Client: The target is the quinol monooxygenase YgiN from Lachnospiraceae: MLKVVAKLTVKKDKIEEFKKTAEELIKKSNAEEQNIFYTLNQSVEDEQKFAFIECWKDSDALKAHEASEHFTKIFPMLGELAEISAPVELYNEVEY

The starting design is a 92-residue minibinder: REEVVRMIEEVAEEVVEENPGYVVVTRNDGFAMIHFYPDEDDLSIPVAAAFVFFKRDHVNIYLLTKSGELVQARVDSDDREGIKRVLERALE

Computed backbone of the complex, before any changes:
């Protein structure tokens, strides 16, 4: 399983708009067959800092997500409200 | 920023001309999404995807390659060959 961590800084006066705009992306991404989970998380230390934390079956699932209608529609709208604030990270799950 | 967008489109087309494939570029004022496919007959799942964020004097590129590697680069907006070298890795 492939984990994604994407950290963002949201413009101060756009936090509620960002959360509202992201709602459809979260719902439809969680509905993708090859998605395990798709969450948006706000930092407890800085209200402007957020992270998408995601889990996909594999990289093909992630590539399909990135070409989906909900991603290609909504991601540009989020880009008006926020910017990526750290390198995006991918993790393979360690099985136990 | 229109000039950078045109250059990105041209570079993406060059990548698939030199390494047979097909690209779809989706863009707005702030970024471009580039989806790479094996050919134009089946656009269901890309083999690679790139996201190019336009900044004042540079671009930030996030590329998930064919092999599943994540490439992240910052390249000067006027460094066409630098941008092409990053995007060529899509098919690795």
């Amino acid at each position: 399983m492939l984990k994604v961590v994407a950290k963002l800084t949201v413009k101060k006066d756009k936090i509620e708009e960002f959360k509202k705009t992201a709602e459809e992306l979260i719902k439809k991404s969680n509905a993708e067959e090859q998605n395990i989970f798709y969450t948006l998380n706000q930092s407890v230390e800085d209200e402007q800092k957020f992270a998408f934390i995601e889990c996909w079956k594999d990289s093909d699932a992630l590539k399909a997500h990135e070409a989906s209608e909900h991603f290609t529609k909504i991601f540009p709208m989020l880009g008006e409200l926020a910017e990526i604030s750290a390198p995006v990270e991918l993790y393979n799950e360690v099985e136990y | 920023r229109e000039e950078v967008v045109r250059m990105i489109e041209e570079v993406a087309e060059e990548v698939v001309e030199e390494n047979p494939g097909y690209v779809v570029v989706t863009r707005n004022d702030g970024f471009a999404m580039i989806h790479f496919y094996p050919d134009e007959d089946d656009l269901s799942i890309p083999v690679a995807a790139a996201f190019v964020f336009f900044k004042r004097d540079h671009v930030n590129i996030y590329l998930l390659t064919k092999s599943g590697e994540l490439v992240q680069a910052r390249v000067d907006s006027d460094d066409r060959e630098g941008i092409k070298r990053v995007l060529e890795r899509a098919l690795e």

How does it sit?

Consultant: It lays a sheet across the target. Binder F31, M33, F51 and F53 cover the patch around target F71, F75 and P76. Binder H35, P46 and L64 meet the target helix spanning L62 to A67, while binder L70 rests against target V88 and L90. Every structure and binding outcome here is computed, and none is measured.

Client: Up, down or flat: binding after A49S+G68V?

Consultant: Up, in the prediction. Both original residues only graze the target, whereas S49 sits against target E66 and V68 against target S59. Filling those gaps may outweigh the hydrogen bonds lost to target K63 and V88, though neither substitution can be credited alone. This mutant becomes the parent, the design that substitutions are made on and compared with.

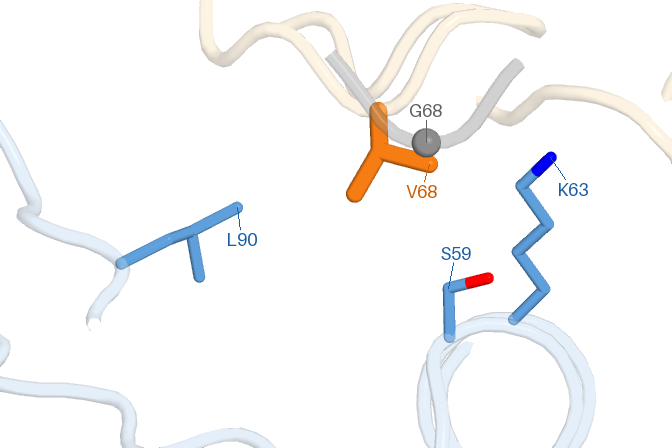
G68V beside target S59, K63 and L90, with the old side chain gray, the new one orange and target residues blue. Throughout, dashed lines are the polar contacts of just the one model drawn; the discussion ignores those that don't recur across predictions.

Client: Might the L70M mutant be expected to bind more poorly?

Consultant: No; it is predicted to bind far better, and becomes the parent. Leucine touches target V88, E89 and L90, while methionine keeps just the hydrophobic V88 and L90. Its flexible, unbranched chain may settle against them more comfortably.

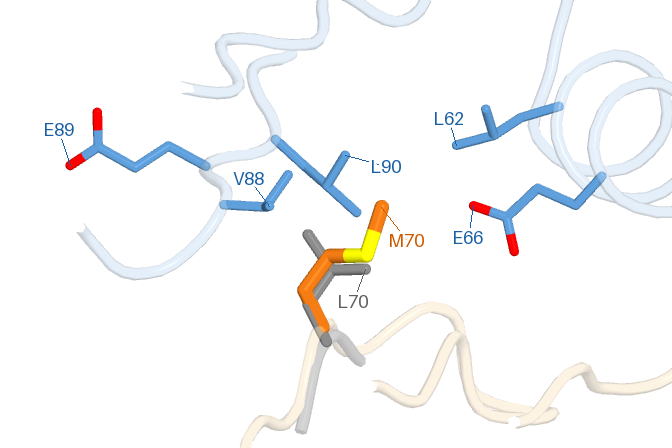
L70M with target V88, E89 and L90.

Client: Does P46E+F51W make this a better binder?

Consultant: No, a far worse one by prediction, so the parent stays. Binder P46 normally lies against target K63 and A67, and binder F51 against target E66, F71 and F75. The mutant cannot be placed reliably, so its contacts are unknown. A loosened loop or an oversized ring could be responsible.

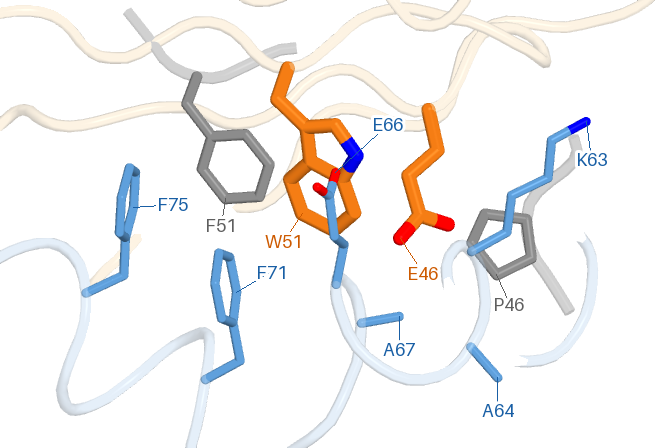
P46E+F51W laid onto the parent's pose, near target K63, E66, A67, F71 and F75.

Client: Compared with the parent, does Y37P improve binding?

Consultant: No, predicted binding declines. Tyrosine only brushes target A67, and proline makes no lasting contact. However, binder H35 loses its hydrogen bond to the target E66 backbone, and binder P46 leaves target K63. Proline lacks the amide hydrogen used in strand pairing, so it may distort the strand carrying H35.

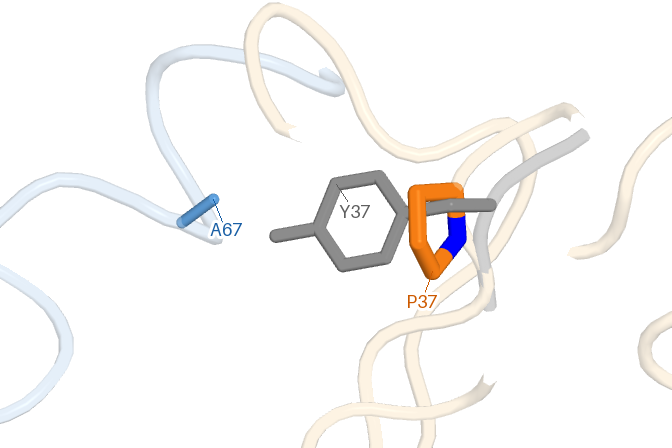
Y37P next to target A67.

Client: Can you tell me whether M33Q+L64D damages the interface?

Consultant: No, binding is expected to hold, though without a gain the parent stays. Q33 keeps methionine's contact with target T72 and adds a hydrogen bond to its backbone. D64 trades leucine's packing against target L62 and K63 for a salt bridge with K63, but sits near the like charge of target E66. Gains and costs plausibly cancel.

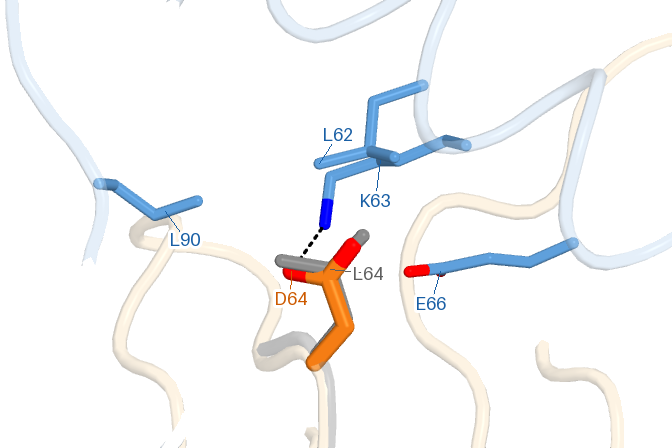
L64D among target L62, K63, E66 and L90.

Client: Is binding up, down or flat after H35F+F51Y?

Consultant: Flat, as modelled, so neither is kept. F35 still touches target A67 but cannot make histidine's hydrogen bond to the target E66 backbone. Y51 now bonds to that backbone while staying against target F71 and F75, so one substitution may compensate for the other.

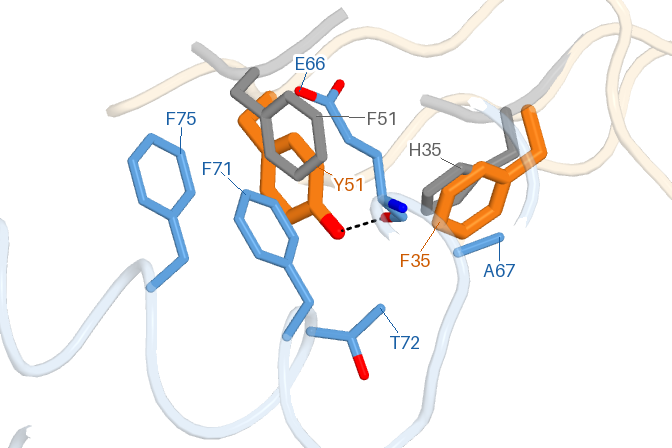
H35F+F51Y with target E66, A67, F71, T72 and F75.

Client: Should we expect V68L to bind more poorly?

Consultant: Yes, poorer binding is expected. Either side chain reaches target S59 from the binder's fifth strand, but with leucine there, binder L64 loses contact with target K63. The longer side chain may nudge the neighbouring packing out of place.

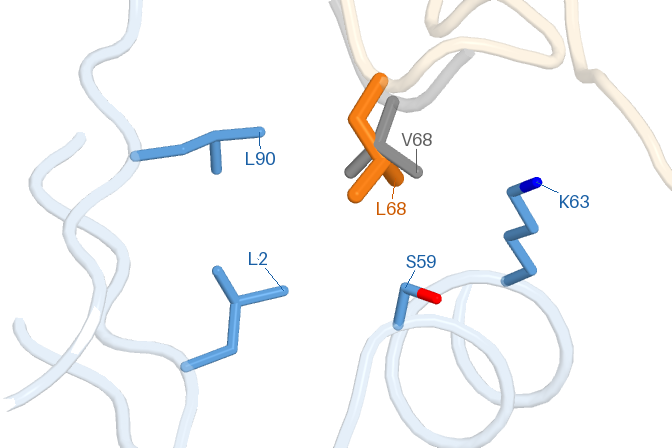
V68L near target L2, S59, K63 and L90.

Client: Does N28D+F31H make a better binder?

Consultant: Yes, it is predicted to, and this mutant becomes the parent. D28 gives up asparagine's faint touch on target P76, while H31 rests against P76 as phenylalanine does. Elsewhere, binder S49 gains a hydrogen bond to target E66. That may help, but the local contacts do not explain the gain or show which substitution matters.

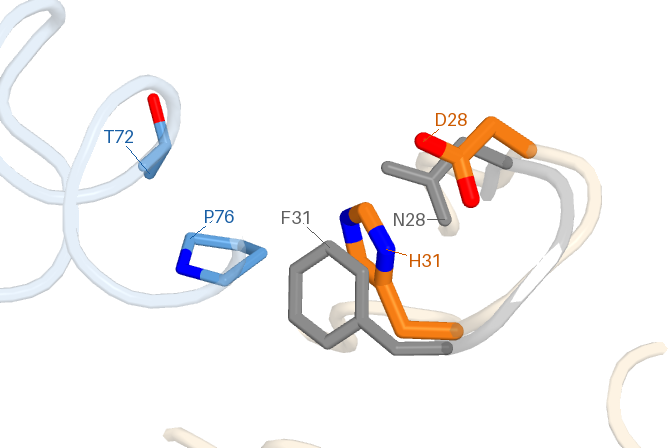
N28D+F31H beside target T72 and P76.

Client: Against this parent, does S49V improve binding?

Consultant: No, predicted binding falls sharply. Valine still touches target E66 but has no hydroxyl to hydrogen-bond with it. Binder H35 also loses its bond to that residue's backbone, and binder I45 and P46 lose contact with target A64 and K63, respectively. A branched, nonpolar group seems to suit this spot beside a carboxylate poorly.

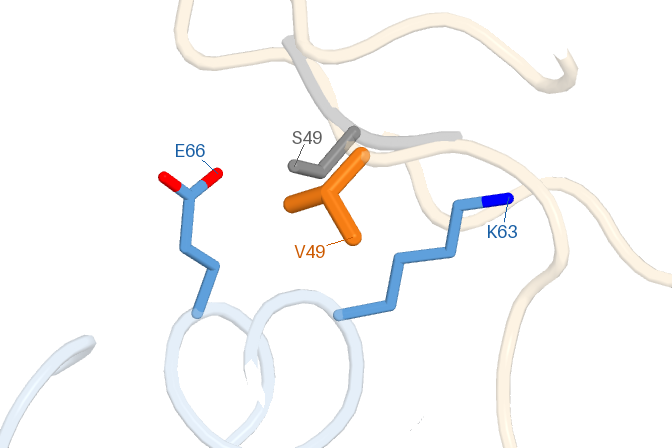
S49V with target K63 and E66.

Client: Does P46V damage the interface?

Consultant: Yes, binding is expected to suffer badly. Proline fits against target K63 and A67, whereas the valine mutant has no dependable placement. Proline's ring probably holds the binder loop in shape. Losing it could also account for the P46E+F51W result, which leaves the tryptophan's effect unknown.

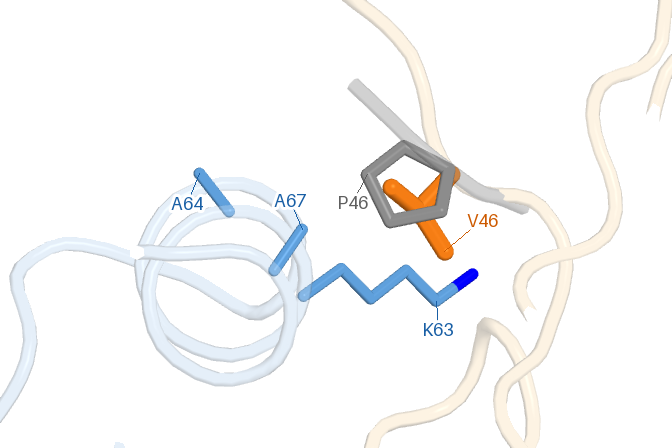
P46V laid onto the parent's pose, by target K63, A64 and A67.

Client: Up, down or flat for L64I+K66G?

Consultant: Far down, by prediction. Binder L64 nestles against target L62, K63 and E66, while isoleucine meets target E66 and F71. G66 loses the backbone hydrogen bond that binder K66 makes to target K63. The binder shifts, and its H35 comes away from target E66 and A67. Altered branching, a floppier loop or both may be the cause.

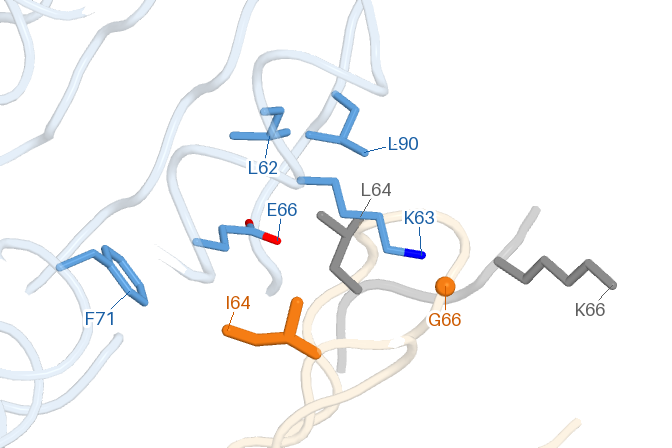
L64I+K66G among target L62, K63, E66 and F71.

Client: Might I45V bind more poorly?

Consultant: No; predicted binding is similar, and the parent stays. Isoleucine in this binder loop touches target D60 and A64, while the shorter valine reaches only D60. The A64 contact therefore appears to contribute little by itself.

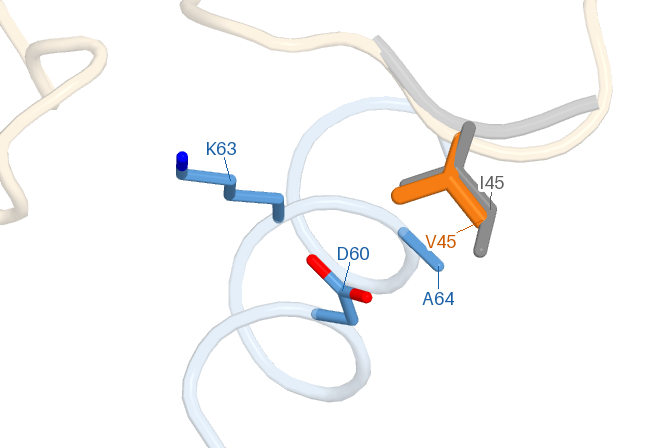
I45V near target D60, K63 and A64.

Client: Is the binder any better with V47A+M70F?

Consultant: No, it is modelled as about the same, so neither is kept. A47 retains the hydrogen bond to target K63, which uses the binder's backbone. F70 adds target V4 and L62 to methionine's contacts with V88 and L90, but binder I45 leaves target A64 and binder F51 leaves target E66. The ring seems to fit, without net benefit in this pairing.

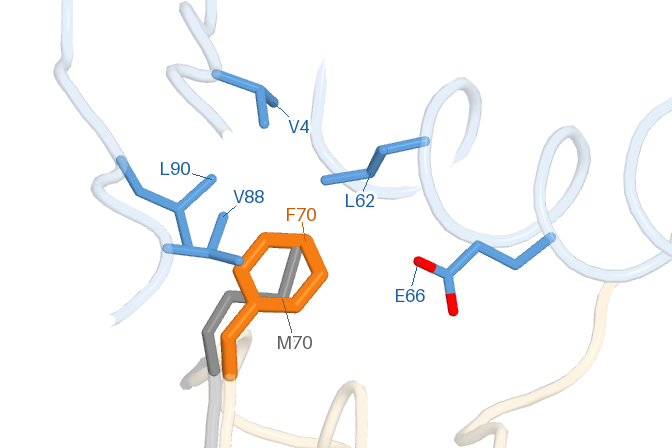
M70F with target V4, L62, V88 and L90.

Client: Compared with the parent, does F51A+F53G improve binding?

Consultant: No, computed binding declines steeply. Together the two rings cover target E66, F71, F75 and P76. Afterwards A51 reaches only target F75, and G53 just skims target I84. The binder shifts and loses its hydrogen bonds to target E66. Stripping away hydrophobic cover probably unseats the sheet, though each substitution's share is unclear.

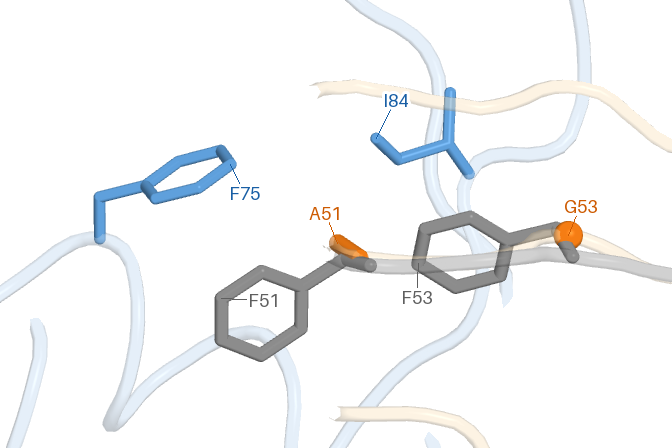
F51A+F53G near target F75 and I84, with the parent laid onto the new pose.

Client: Would D29F+M70L damage the interface?

Consultant: Yes, predicted binding suffers greatly. F29 reaches target M77, where aspartate has no stable contact, and L70 again touches target E89 alongside V88 and L90. Binder H31 gains a hydrogen bond to target E80, but binder S49 loses its bond to target E66. Given the L70M result, the return to leucine is a likely culprit, although F29 may contribute.

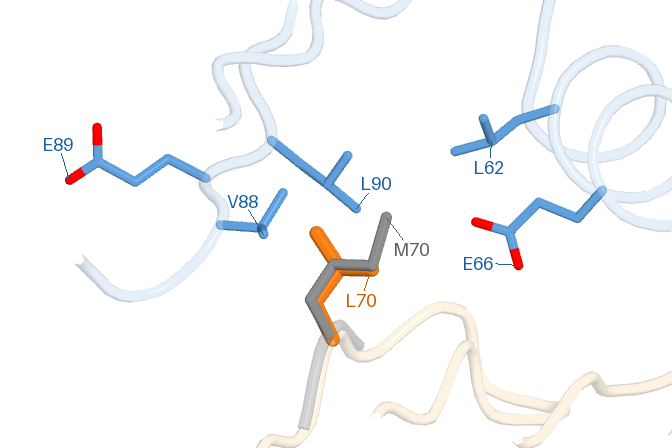
M70L beside target V88, E89 and L90.

Client: Binding after K66R: up, down or flat?

Consultant: Flat, in the prediction, so lysine stays. Both residues hydrogen-bond to target K63 through the binder's backbone, so exchanging one long, positive side chain for another presumably changes little.

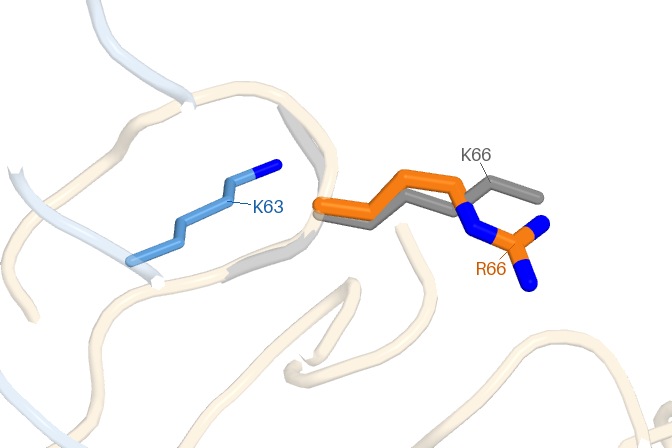
K66R next to target K63.

Client: Might M33F+F51R be expected to bind more poorly?

Consultant: Yes, much poorer binding is expected. F33 extends methionine's contact with target T72 to F71 and P76. R51 forms a salt bridge with target E66 and, like phenylalanine, touches target F71 and F75. These contacts do not explain the loss; burying a charge or crowding the aromatic patch are possibilities.

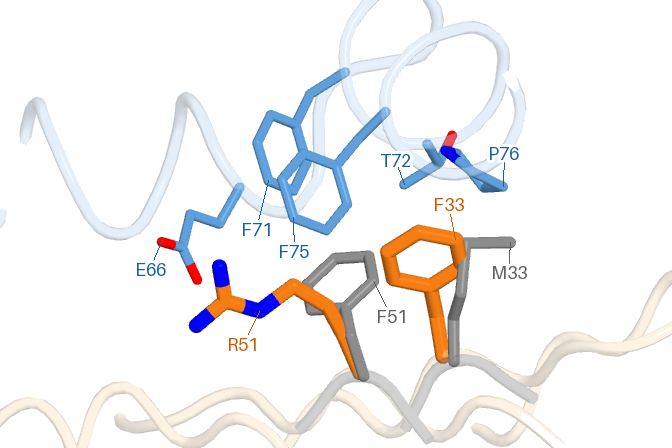
M33F+F51R with target E66, F71, T72, F75 and P76.

Client: Which design is best overall?

Consultant: The one carrying N28D+F31H+A49S+G68V+L70M, which has a confidently modelled interface and is predicted to bind far better than the start: REEVVRMIEEVAEEVVEENPGYVVVTRDDGHAMIHFYPDEDDLSIPVASAFVFFKRDHVNIYLLTKSVEMVQARVDSDDREGIKRVLERALE

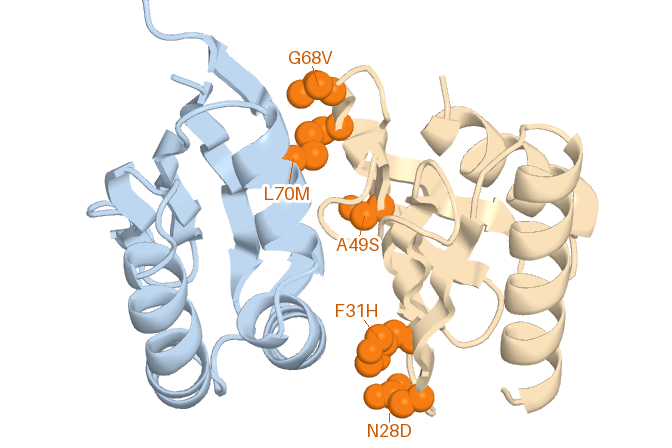
The final complex, with the target pale blue, the binder pale orange and side chains that differ from the start as orange spheres.

Client: What does this target want from a binder?

Consultant: The predictions favor hydrophobic cover over two patches. Around target F71, F75 and P76, that means aromatic rings at binder positions 51 and 53. Against target V88 and L90, it means methionine rather than leucine at binder 70, with phenylalanine tolerated alongside V47A.

Along the target helix from S59 to A67, they favor binder P46 in the loop, L64 and a compact V68 for packing, and hydrogen bonds to target E66 from a small S49 and from H35. Binder positions 47 and 66 hold target K63 through their backbones and allow some side-chain variation. Binder D28 and H31 are favored as a pair near target P76.

They argue against replacing binder P46, putting proline at strand position 37, or using valine at 49 or leucine at 68. Less certainly, because the substitutions come in pairs, they disfavor glycine at binder 53 or 66 and alanine or arginine at 51. Added contacts alone do not ensure better predicted binding.